The target is an SRPBCC family protein from an Anaerolineales bacterium.

Target sequence: MKAIRIKKAIRVQAETTTVYAHLADITNHPGLQPLVVETQELGRSVDEAGHTVVHFFSIEQFRFLGFLPYRNKIRVKMVQVPEENLIIHEVESFPNIRLISQTRFEPKEGGGTAVSETLDIDTPNLLAGFVQKTADTAHEALLQNLKARLEAV

Starting minibinder sequence: RNIVFESEEDRALYERIIREAKAGNQKDLKPYLALAAAMDNDPEVYAQLSPEGKKVLAFFRKYFPEYFPKR

Computed backbone of the complex, before any changes:
Amino acid sequence: MKAIRIKKAIRVQAETTTVYAHLADITNHPGLQPLVVETQELGRSVDEAGHTVVHFFSIEQFRFLGFLPYRNKIRVKMVQVPEENLIIHEVESFPNIRLISQTRFEPKEGGGTAVSETLDIDTPNLLAGFVQKTADTAHEALLQNLKARLEAV
Amino acid sequence: RNIVFESEEDRALYERIIREAKAGNQKDLKPYLALAAAMDNDPEVYAQLSPEGKKVLAFFRKYFPEYFPKR
Repeated sequence: MKAIRIKKAIRVQAETTTVYAHLADITNHPGLQPLVVETQELGRSVDEAGHTVVHFFSIEQFRFLGFLPYRNKIRVKMVQVPEENLIIHEVESFPNIRLISQTRFEPKEGGGTAVSETLDIDTPNLLAGFVQKTADTAHEALLQNLKARLEAV
Repeated sequence: RNIVFESEEDRALYERIIREAKAGNQKDLKPYLALAAAMDNDPEVYAQLSPEGKKVLAFFRKYFPEYFPKR
């Protein structure tokens, strides 16, 4: 197994509560993260710290080798920590990939929101280069798409 | 790797796989073989593959059997 850490950040010219709420709503995820085509909510709860926990499937679709269709049904646990302006995603994906994302939302003087994301990934050694490149590209697009959606008002 | 193909169809498929791997900037087939073996070993994932995807897995299993324990 190989450990990978990726950090990304972007500025979004929108109110922090609006940006937070957009990502916290899993029905907004399709097309935001470019591989995600569907989400399916499995359930909600409140944990011991009072945080909302959402369990869902995220359905990702891409082409292996450019011509092998591959649809990946990914189990996700989202923990919402609004008092810290934080969303945590805990992800388990085929083939034996584990990812924890921490997304922080910081209000900026002069308006807008700084959105930062840290990804901690654990992956099979032979897949490490592919997983790092794919995650890096997908989460860069996620942040750019978040910005584009919320600034198009 | 030097492979003696059993058919023209197998040789043509190999050439396509190599062409697509080069287009994806892959230096060898090892990541693809590891992923293909994982797909072959997971019934839910295997069931969702296209006929073309299943042909590629069968090709890999035939010519790179060391990556596929038992089907």

Every structure and binding effect described here is a computed prediction rather than a measurement.

## Variant 1: Val45

Problem: Binder Val45, in helix 3, rests against the target's Tyr70 and Phe94. Claim: the Val45 to Met variant and the parent sequence (the best design so far) are predicted to bind about equally. True or false?

Solution: False; predicted binding is worse, so the parent stays. Methionine keeps the greasy character that suits aromatic neighbours, but the complex cannot be modelled reliably, leaving no contacts to explain the loss.

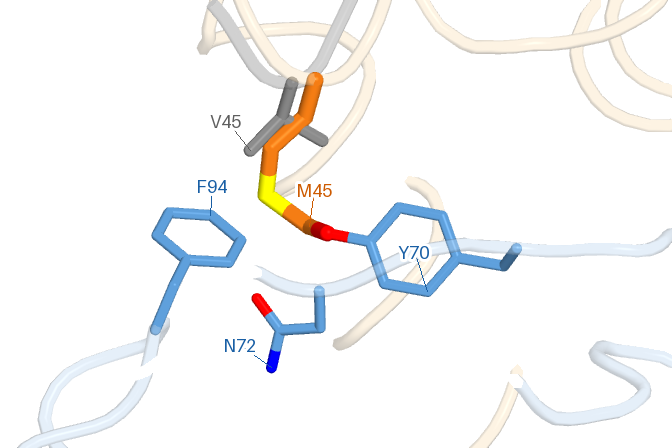
Val45 to Met beside target Tyr70, Asn72 and Phe94, with the old side chain gray, the new one orange and target residues blue. The close-ups each come from a single predicted structure, whose polar contacts are dashed; some don't hold up in repeat predictions, and the text doesn't count them.

## Variant 2: Arg16 and Phe60

Problem: In the binder, Arg16 (helix 1) lies against target Phe67, and Phe60 (helix 4) against target Leu65. Classify predicted binding after Arg16 to Ser plus Phe60 to Trp as increased, decreased or unchanged.

Solution: Decreased, and the placement becomes uncertain. Serine gives up reach and tryptophan demands more room; either could be responsible. Neither is kept.

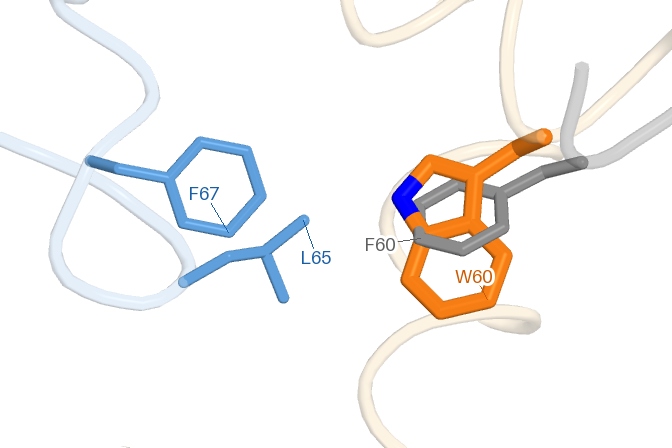
Phe60 to Trp, with target Leu65 and Phe67.

## Variant 3: Ile17

Problem: Binder Ile17, in helix 1, touches Leu65 in a target loop. In your opinion, does Ile17 to Phe push predicted affinity up or down?

Solution: Neither direction, it seems, so Ile17 stays. The ring reaches both Leu65 and Phe67 of the target. Binder Glu52 also gains contact with target Leu68, but binder Met39 loses target Phe64, so gains and losses may cancel.

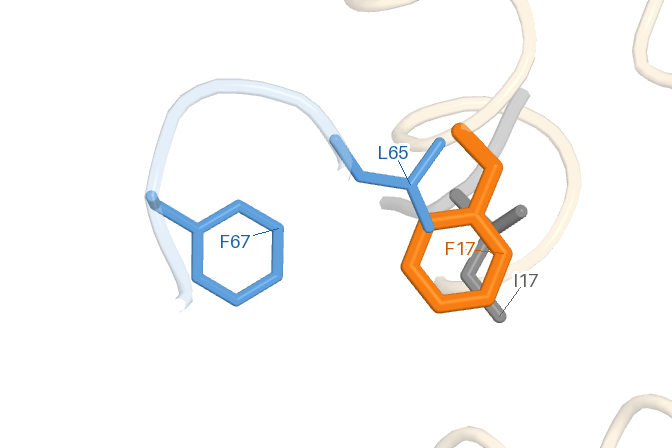
Ile17 to Phe, with target Leu65 and Phe67.

## Variant 4: Tyr32, Ala34 and Gln48

Problem: On binder helix 2, Tyr32 meets target Phe64 and Leu65, and Ala34 meets target Leu126. Gln48, on helix 3, grazes target Arg71. Is a variant with Tyr32 to Glu, Ala34 to Val and Gln48 to Tyr predicted to outperform the parent?

Solution: No, it underperforms and is dropped. No dependable binding arrangement emerges. A charged glutamate beside nonpolar groups is a plausible cost, though the three effects cannot be separated.

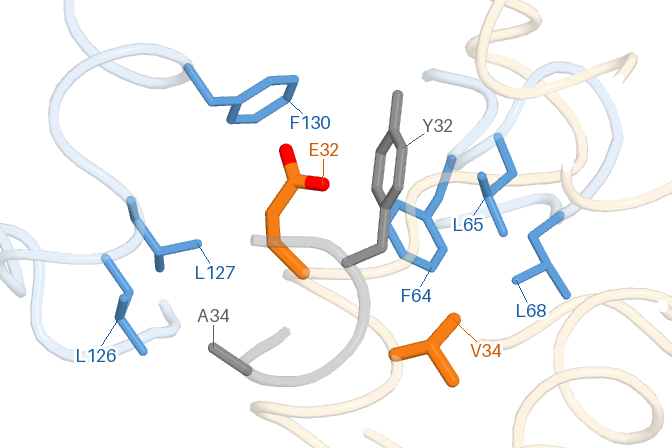
Tyr32 to Glu and Ala34 to Val, overlaid on the parent's pose, with target Phe64, Leu65, Leu68, Leu126, Leu127 and Phe130.

## Variant 5: Glu44 and Phe60

Problem: Binder Glu44, in helix 3, has no lasting target contact, while binder Phe60 touches target Leu65. Do Glu44 to Gln and Phe60 to Tyr bring a predicted gain of affinity?

Solution: No, predicted affinity falls, the docking is uncertain, and both are discarded. Suspicion rests on position 60, since it is at the interface and tyrosine's hydroxyl may fit poorly in nonpolar surroundings.

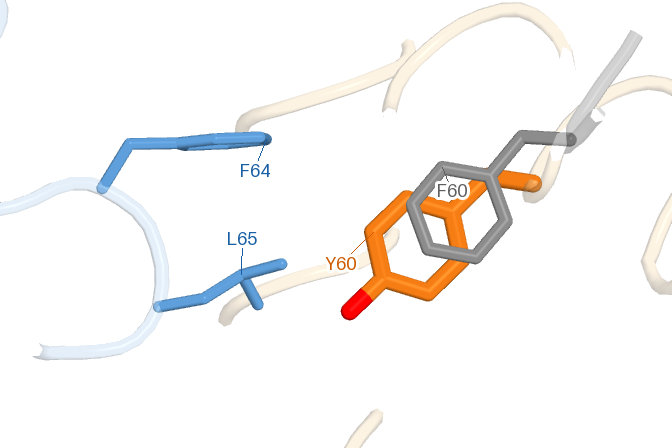
Phe60 to Tyr, with target Phe64 and Leu65.

## Variant 6: Glu20 and Glu52

Problem: Binder Glu20 (helix 1) leans on target Leu65 and Phe67, and binder Glu52 (helix 4) brushes target Leu68. Could you say whether Glu20 to Pro with Glu52 to Asn is favourable for predicted binding?

Solution: Neutral, so the parent stands. Pro20 retains only a faint touch on target Leu65, and Asn52 remains marginal. Losing that packing costs little, perhaps because glutamate was a poor partner for greasy residues anyway.

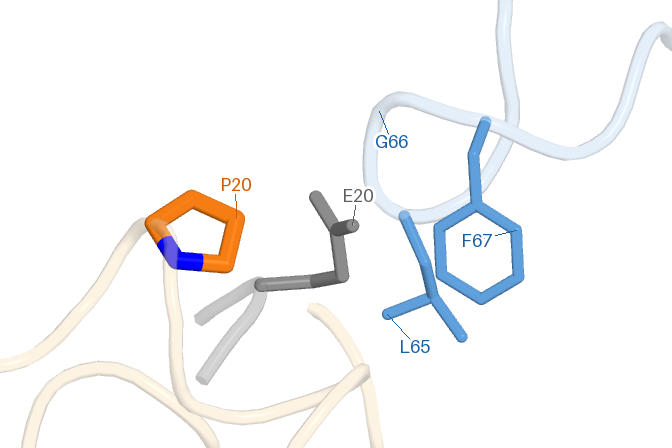
Glu20 to Pro, with target Leu65, Gly66 and Phe67.

## Variant 7: Leu35, Leu49 and Val56

Problem: Binder Leu35 (helix 2) nestles among target Phe64, Phe94 and Pro95. Binder Leu49, in a loop, has no regular target partner, and Val56 (helix 4) meets target Leu68. Claim: Leu35 to Arg, Leu49 to Asp and Val56 to Ile leave predicted binding about equal. True or false?

Solution: False; predicted binding is worse, with no trustworthy pose, and none is kept. Burying arginine's charge among nonpolar rings is a likely penalty, although the other substitutions may contribute.

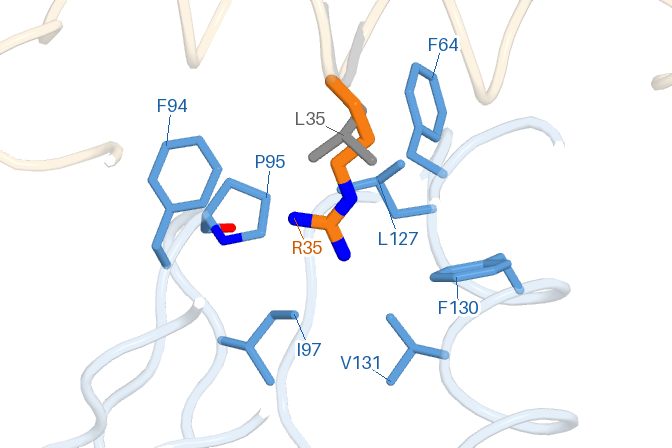
Leu35 to Arg, overlaid on the parent's pose, with target Phe64, Phe94, Pro95, Ile97, Leu127, Phe130 and Val131.

## Variant 8: Ala38, Asp42 and Val56

Problem: Binder Ala38 (helix 2) contacts target Phe94 and Pro95, binder Asp42 (in a loop) skims Phe94, and binder Val56 meets target Leu68. Is predicted binding increased, decreased or unchanged by Ala38 to Val, Asp42 to Gln and Val56 to Leu?

Solution: Decreased, so the parent remains. The binder's position is unresolved and the cause unclear. Valine's branch near the backbone may suit helix 2 poorly, or position 56, enlarged here and in variant 7, may lack spare room.

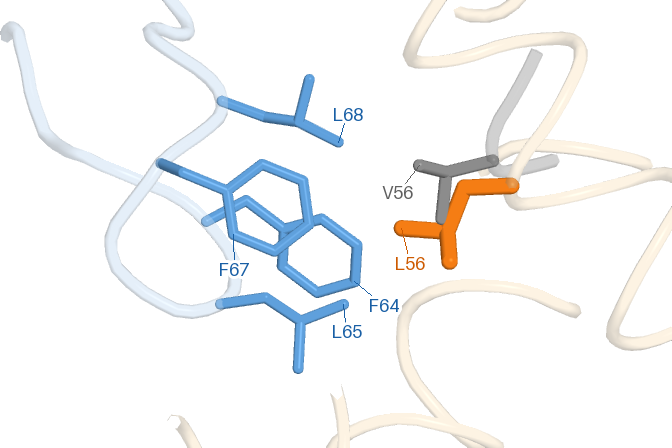
Val56 to Leu, with target Phe64, Leu65, Phe67 and Leu68.

## Variant 9: Arg16 and Glu44

Problem: Binder Arg16 lies along target Phe67, and binder Glu44 lacks a steady partner on the target. Would you expect Arg16 to Lys with Glu44 to Gln to move predicted affinity up or down?

Solution: Neither, and they are not adopted. Lysine, also long and positively charged, preserves the Phe67 contact, while Gln44 stays uninvolved. Tolerance of Gln44 here strengthens the case against Tyr60 in variant 5.

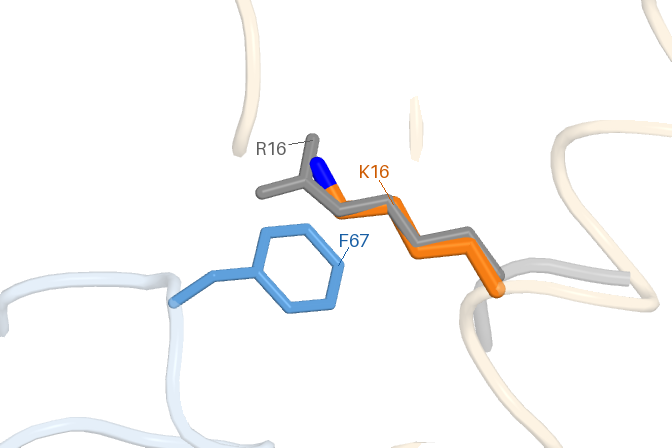
Arg16 to Lys, with target Phe67.

## Variant 10: Ala21 and Met39

Problem: Binder Ala21 (helix 1) makes no consistent target contact, whereas Met39 (helix 2) touches target Phe64, Tyr70 and Phe94. Does Ala21 to Leu with Met39 to His outperform the parent in predicted binding?

Solution: No, it underperforms, its pose is doubtful, and it is set aside. Rigid, polar histidine probably fills an aromatic cluster less well than flexible methionine, though Leu21 could also disturb the binder.

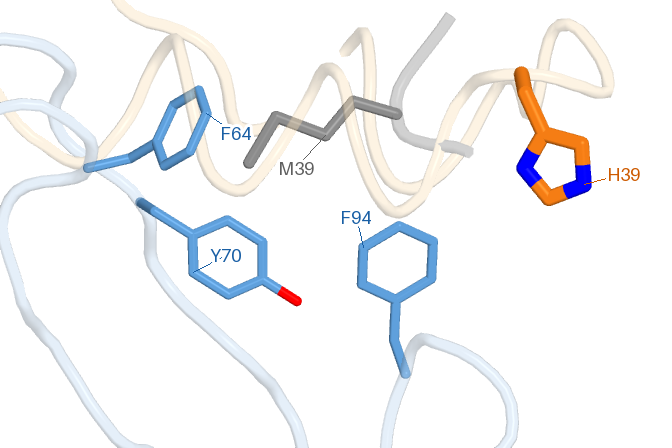
Met39 to His, overlaid on the parent's pose, with target Phe64, Tyr70 and Phe94.

## Variant 11: Tyr32, Glu52 and Gly53

Problem: Binder Tyr32 covers target Phe64 and Leu65, while Glu52 and Gly53, in helix 4, only just reach target Leu68. Are Tyr32 to Leu, Glu52 to Lys and Gly53 to Pro together predicted to gain affinity?

Solution: No, predicted affinity is about unchanged, and the parent stays. Pro53 now presses on target Leu68, and Lys52 remains peripheral. However, Leu32 holds only target Leu65, which binder Ile17 no longer contacts. The new packing may merely offset these losses.

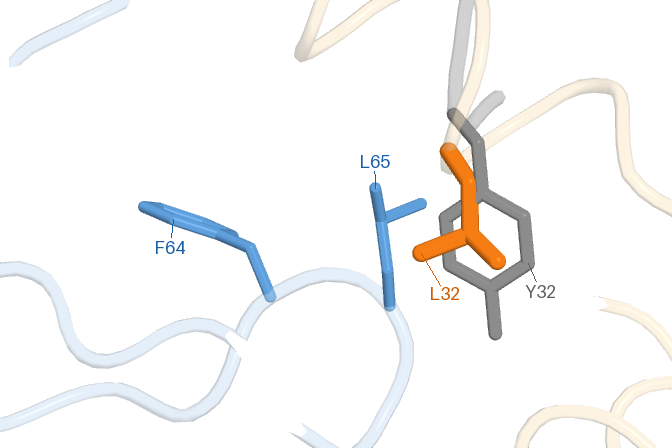
Tyr32 to Leu, with target Phe64 and Leu65.

## Variant 12: Ala34

Problem: Binder Ala34 offers a single methyl group to Leu126, in a target helix. Could you say whether Ala34 to Phe is a favourable change for predicted binding?

Solution: Yes, favourable, and this variant becomes the parent. The ring spans target Pro124, Leu126 and Leu127, probably burying nonpolar surface that alanine left uncovered. As the only substitution, it earns the credit.

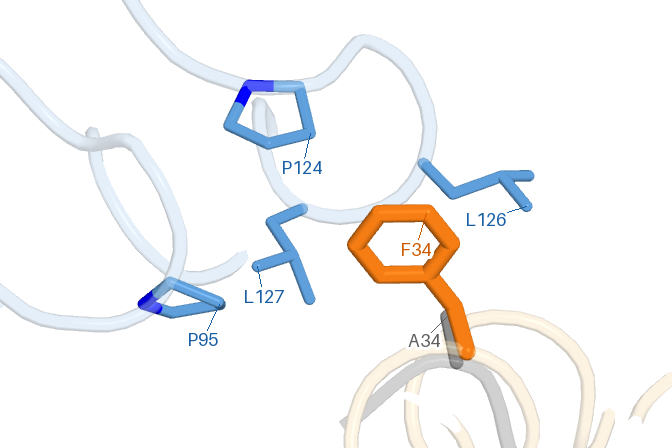
Ala34 to Phe, with target Pro95, Pro124, Leu126 and Leu127.

## Variant 13: Ala38, Val45 and Gly53

Problem: Binder Ala38 meets target Phe94 and Pro95, Val45 meets target Tyr70 and Phe94, and Gly53 hardly reaches target Leu68. Claim: adding Ala38 to Met, Val45 to Met and Gly53 to Leu leaves predicted binding about equal to that of the Phe34 parent. True or false?

Solution: False; predicted binding is better, and all three carry forward. Met38 keeps its partners, Met45 adds target Asn72, and Leu53 bridges target Phe64, Leu68 and Tyr70. Binder Lys30 gains target Leu126, and binder Phe60 shifts from target Leu65 to Phe64.

Fuller hydrophobic packing is the likely reason, but no one substitution can claim it. Met45 alone lowered predicted binding in variant 1, so its value may depend on its companions.

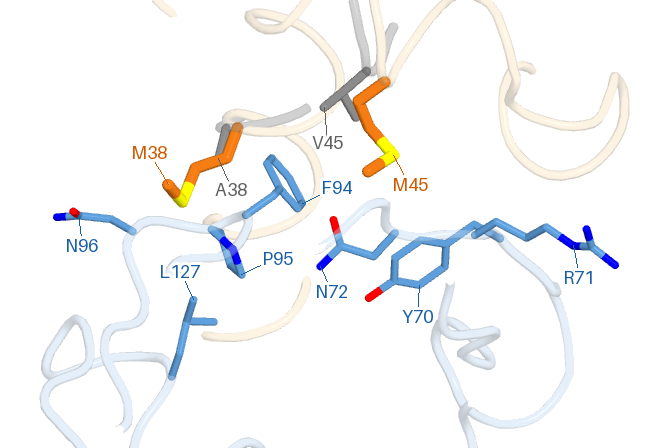
Val45 to Met and Ala38 to Met, with target Tyr70, Arg71, Asn72, Phe94, Pro95, Asn96 and Leu127.

## Variant 14: Val56

Problem: Binder Val56 sits against Leu68, on a target strand. Classify predicted binding after Val56 to Gly as increased, decreased or unchanged.

Solution: Greatly decreased, so valine stays. Glycine scarcely reaches Leu68. Binder Leu13 and Ile17 pick up target Phe67, and binder Phe60 regains target Leu65, but binder Lys30 loses target Leu126 and Met45 loses target Asn72. Removing the side chain probably leaves a gap and may loosen helix 4, since glycine favours helices poorly.

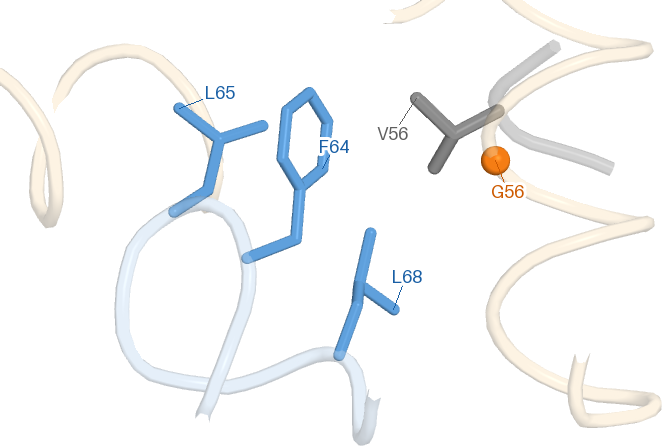
Val56 to Gly, with target Phe64, Leu65 and Leu68.

## Variant 15: Arg16 and Glu20

Problem: In the current parent, binder Arg16 and Glu20 both lean on target Phe67. What is your view: do Arg16 to Thr and Glu20 to Ile push predicted affinity up or down?

Solution: Up by a wide margin, and both enter the parent. Thr16 has no lasting target contact, while Ile20 engages target Leu65 and Phe67. Replacing two charges beside this greasy patch, one with a hydrocarbon side chain, plausibly makes it easier to bury. The contacts point to Ile20, but neither substitution is tested alone.

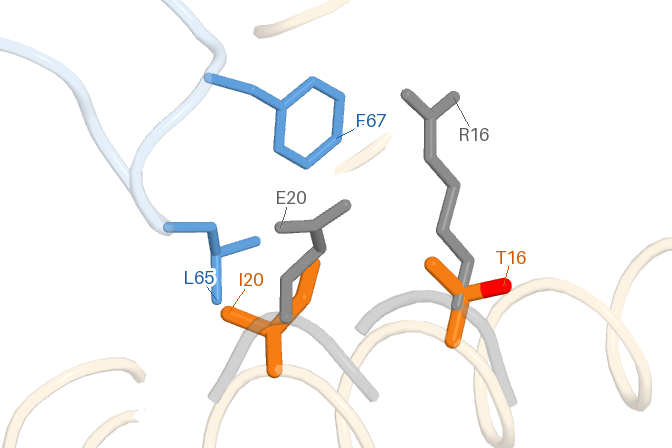
Glu20 to Ile and Arg16 to Thr, with target Leu65 and Phe67.

## Variant 16: Met45

Problem: Binder Met45 touches target Tyr70, Asn72 and Phe94. Is the Met45 to Gly variant predicted to outperform the parent?

Solution: No, it underperforms badly, and methionine stays. Gly45 makes no steady contact with the target. Binder Leu35 and Met39 gain target Phe62, and Met38 gains target Asn72. Meanwhile binder Gln26 and Tyr32 lose target Phe130, and Phe34 loses target Pro124. Such scattered changes suggest that the binder shifts once this anchor is gone.

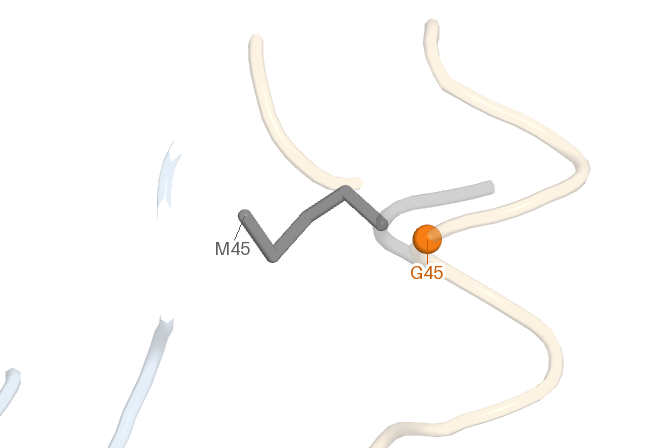
Met45 to Gly, with the old binder overlaid on the new pose and no target residue near enough to draw.

## What the predictions favor

The best design is variant 15, which has a confidently modelled interface and is predicted to bind far better than the start. It carries Arg16 to Thr, Glu20 to Ile, Ala34 to Phe, Ala38 to Met, Val45 to Met and Gly53 to Leu.

Final sequence: RNIVFESEEDRALYETIIRIAKAGNQKDLKPYLFLAAMMDNDPEMYAQLSPELKKVLAFFRKYFPEYFPKR

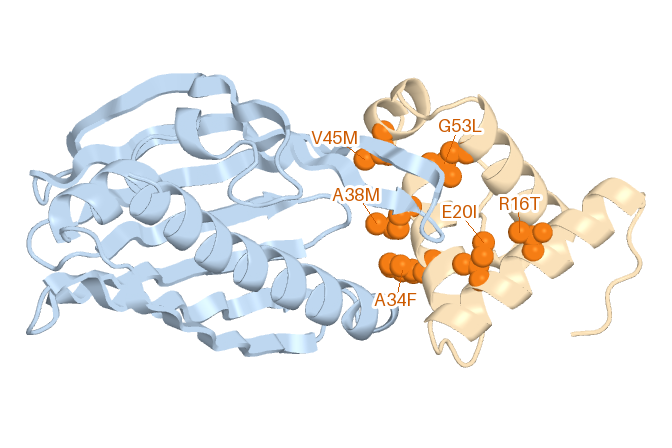
The final complex, with the target pale blue, the binder pale orange and side chains that differ from the start as orange spheres.

The predictions favor broad hydrophobic coverage of three target patches. The first, Phe64, Leu65, Phe67 and Leu68, is met by aliphatic side chains at binder positions 17, 20, 53 and 56 and by the rings of Tyr32 and Phe60. The second, target Tyr70, Phe94 and Pro95, suits nonpolar, adaptable side chains: binder Leu35, Met38, Met39 and Met45. The third, target Pro124, Leu126 and Leu127, rewards a large ring at binder position 34, with binder Gln26, Pro31 and Tyr32 covering nearby target Phe130. Binder Gln48 adds a hydrogen bond to the backbone of target Arg71.

The clearest changes to avoid are glycines at binder positions 45 and 56. Evidence from combined substitutions also argues, less firmly, against charged or polar replacements at 32, 35 and 39 and against enlarging Val56 or Phe60. Added bulk appears most useful where it covers open nonpolar surface without displacing existing contacts.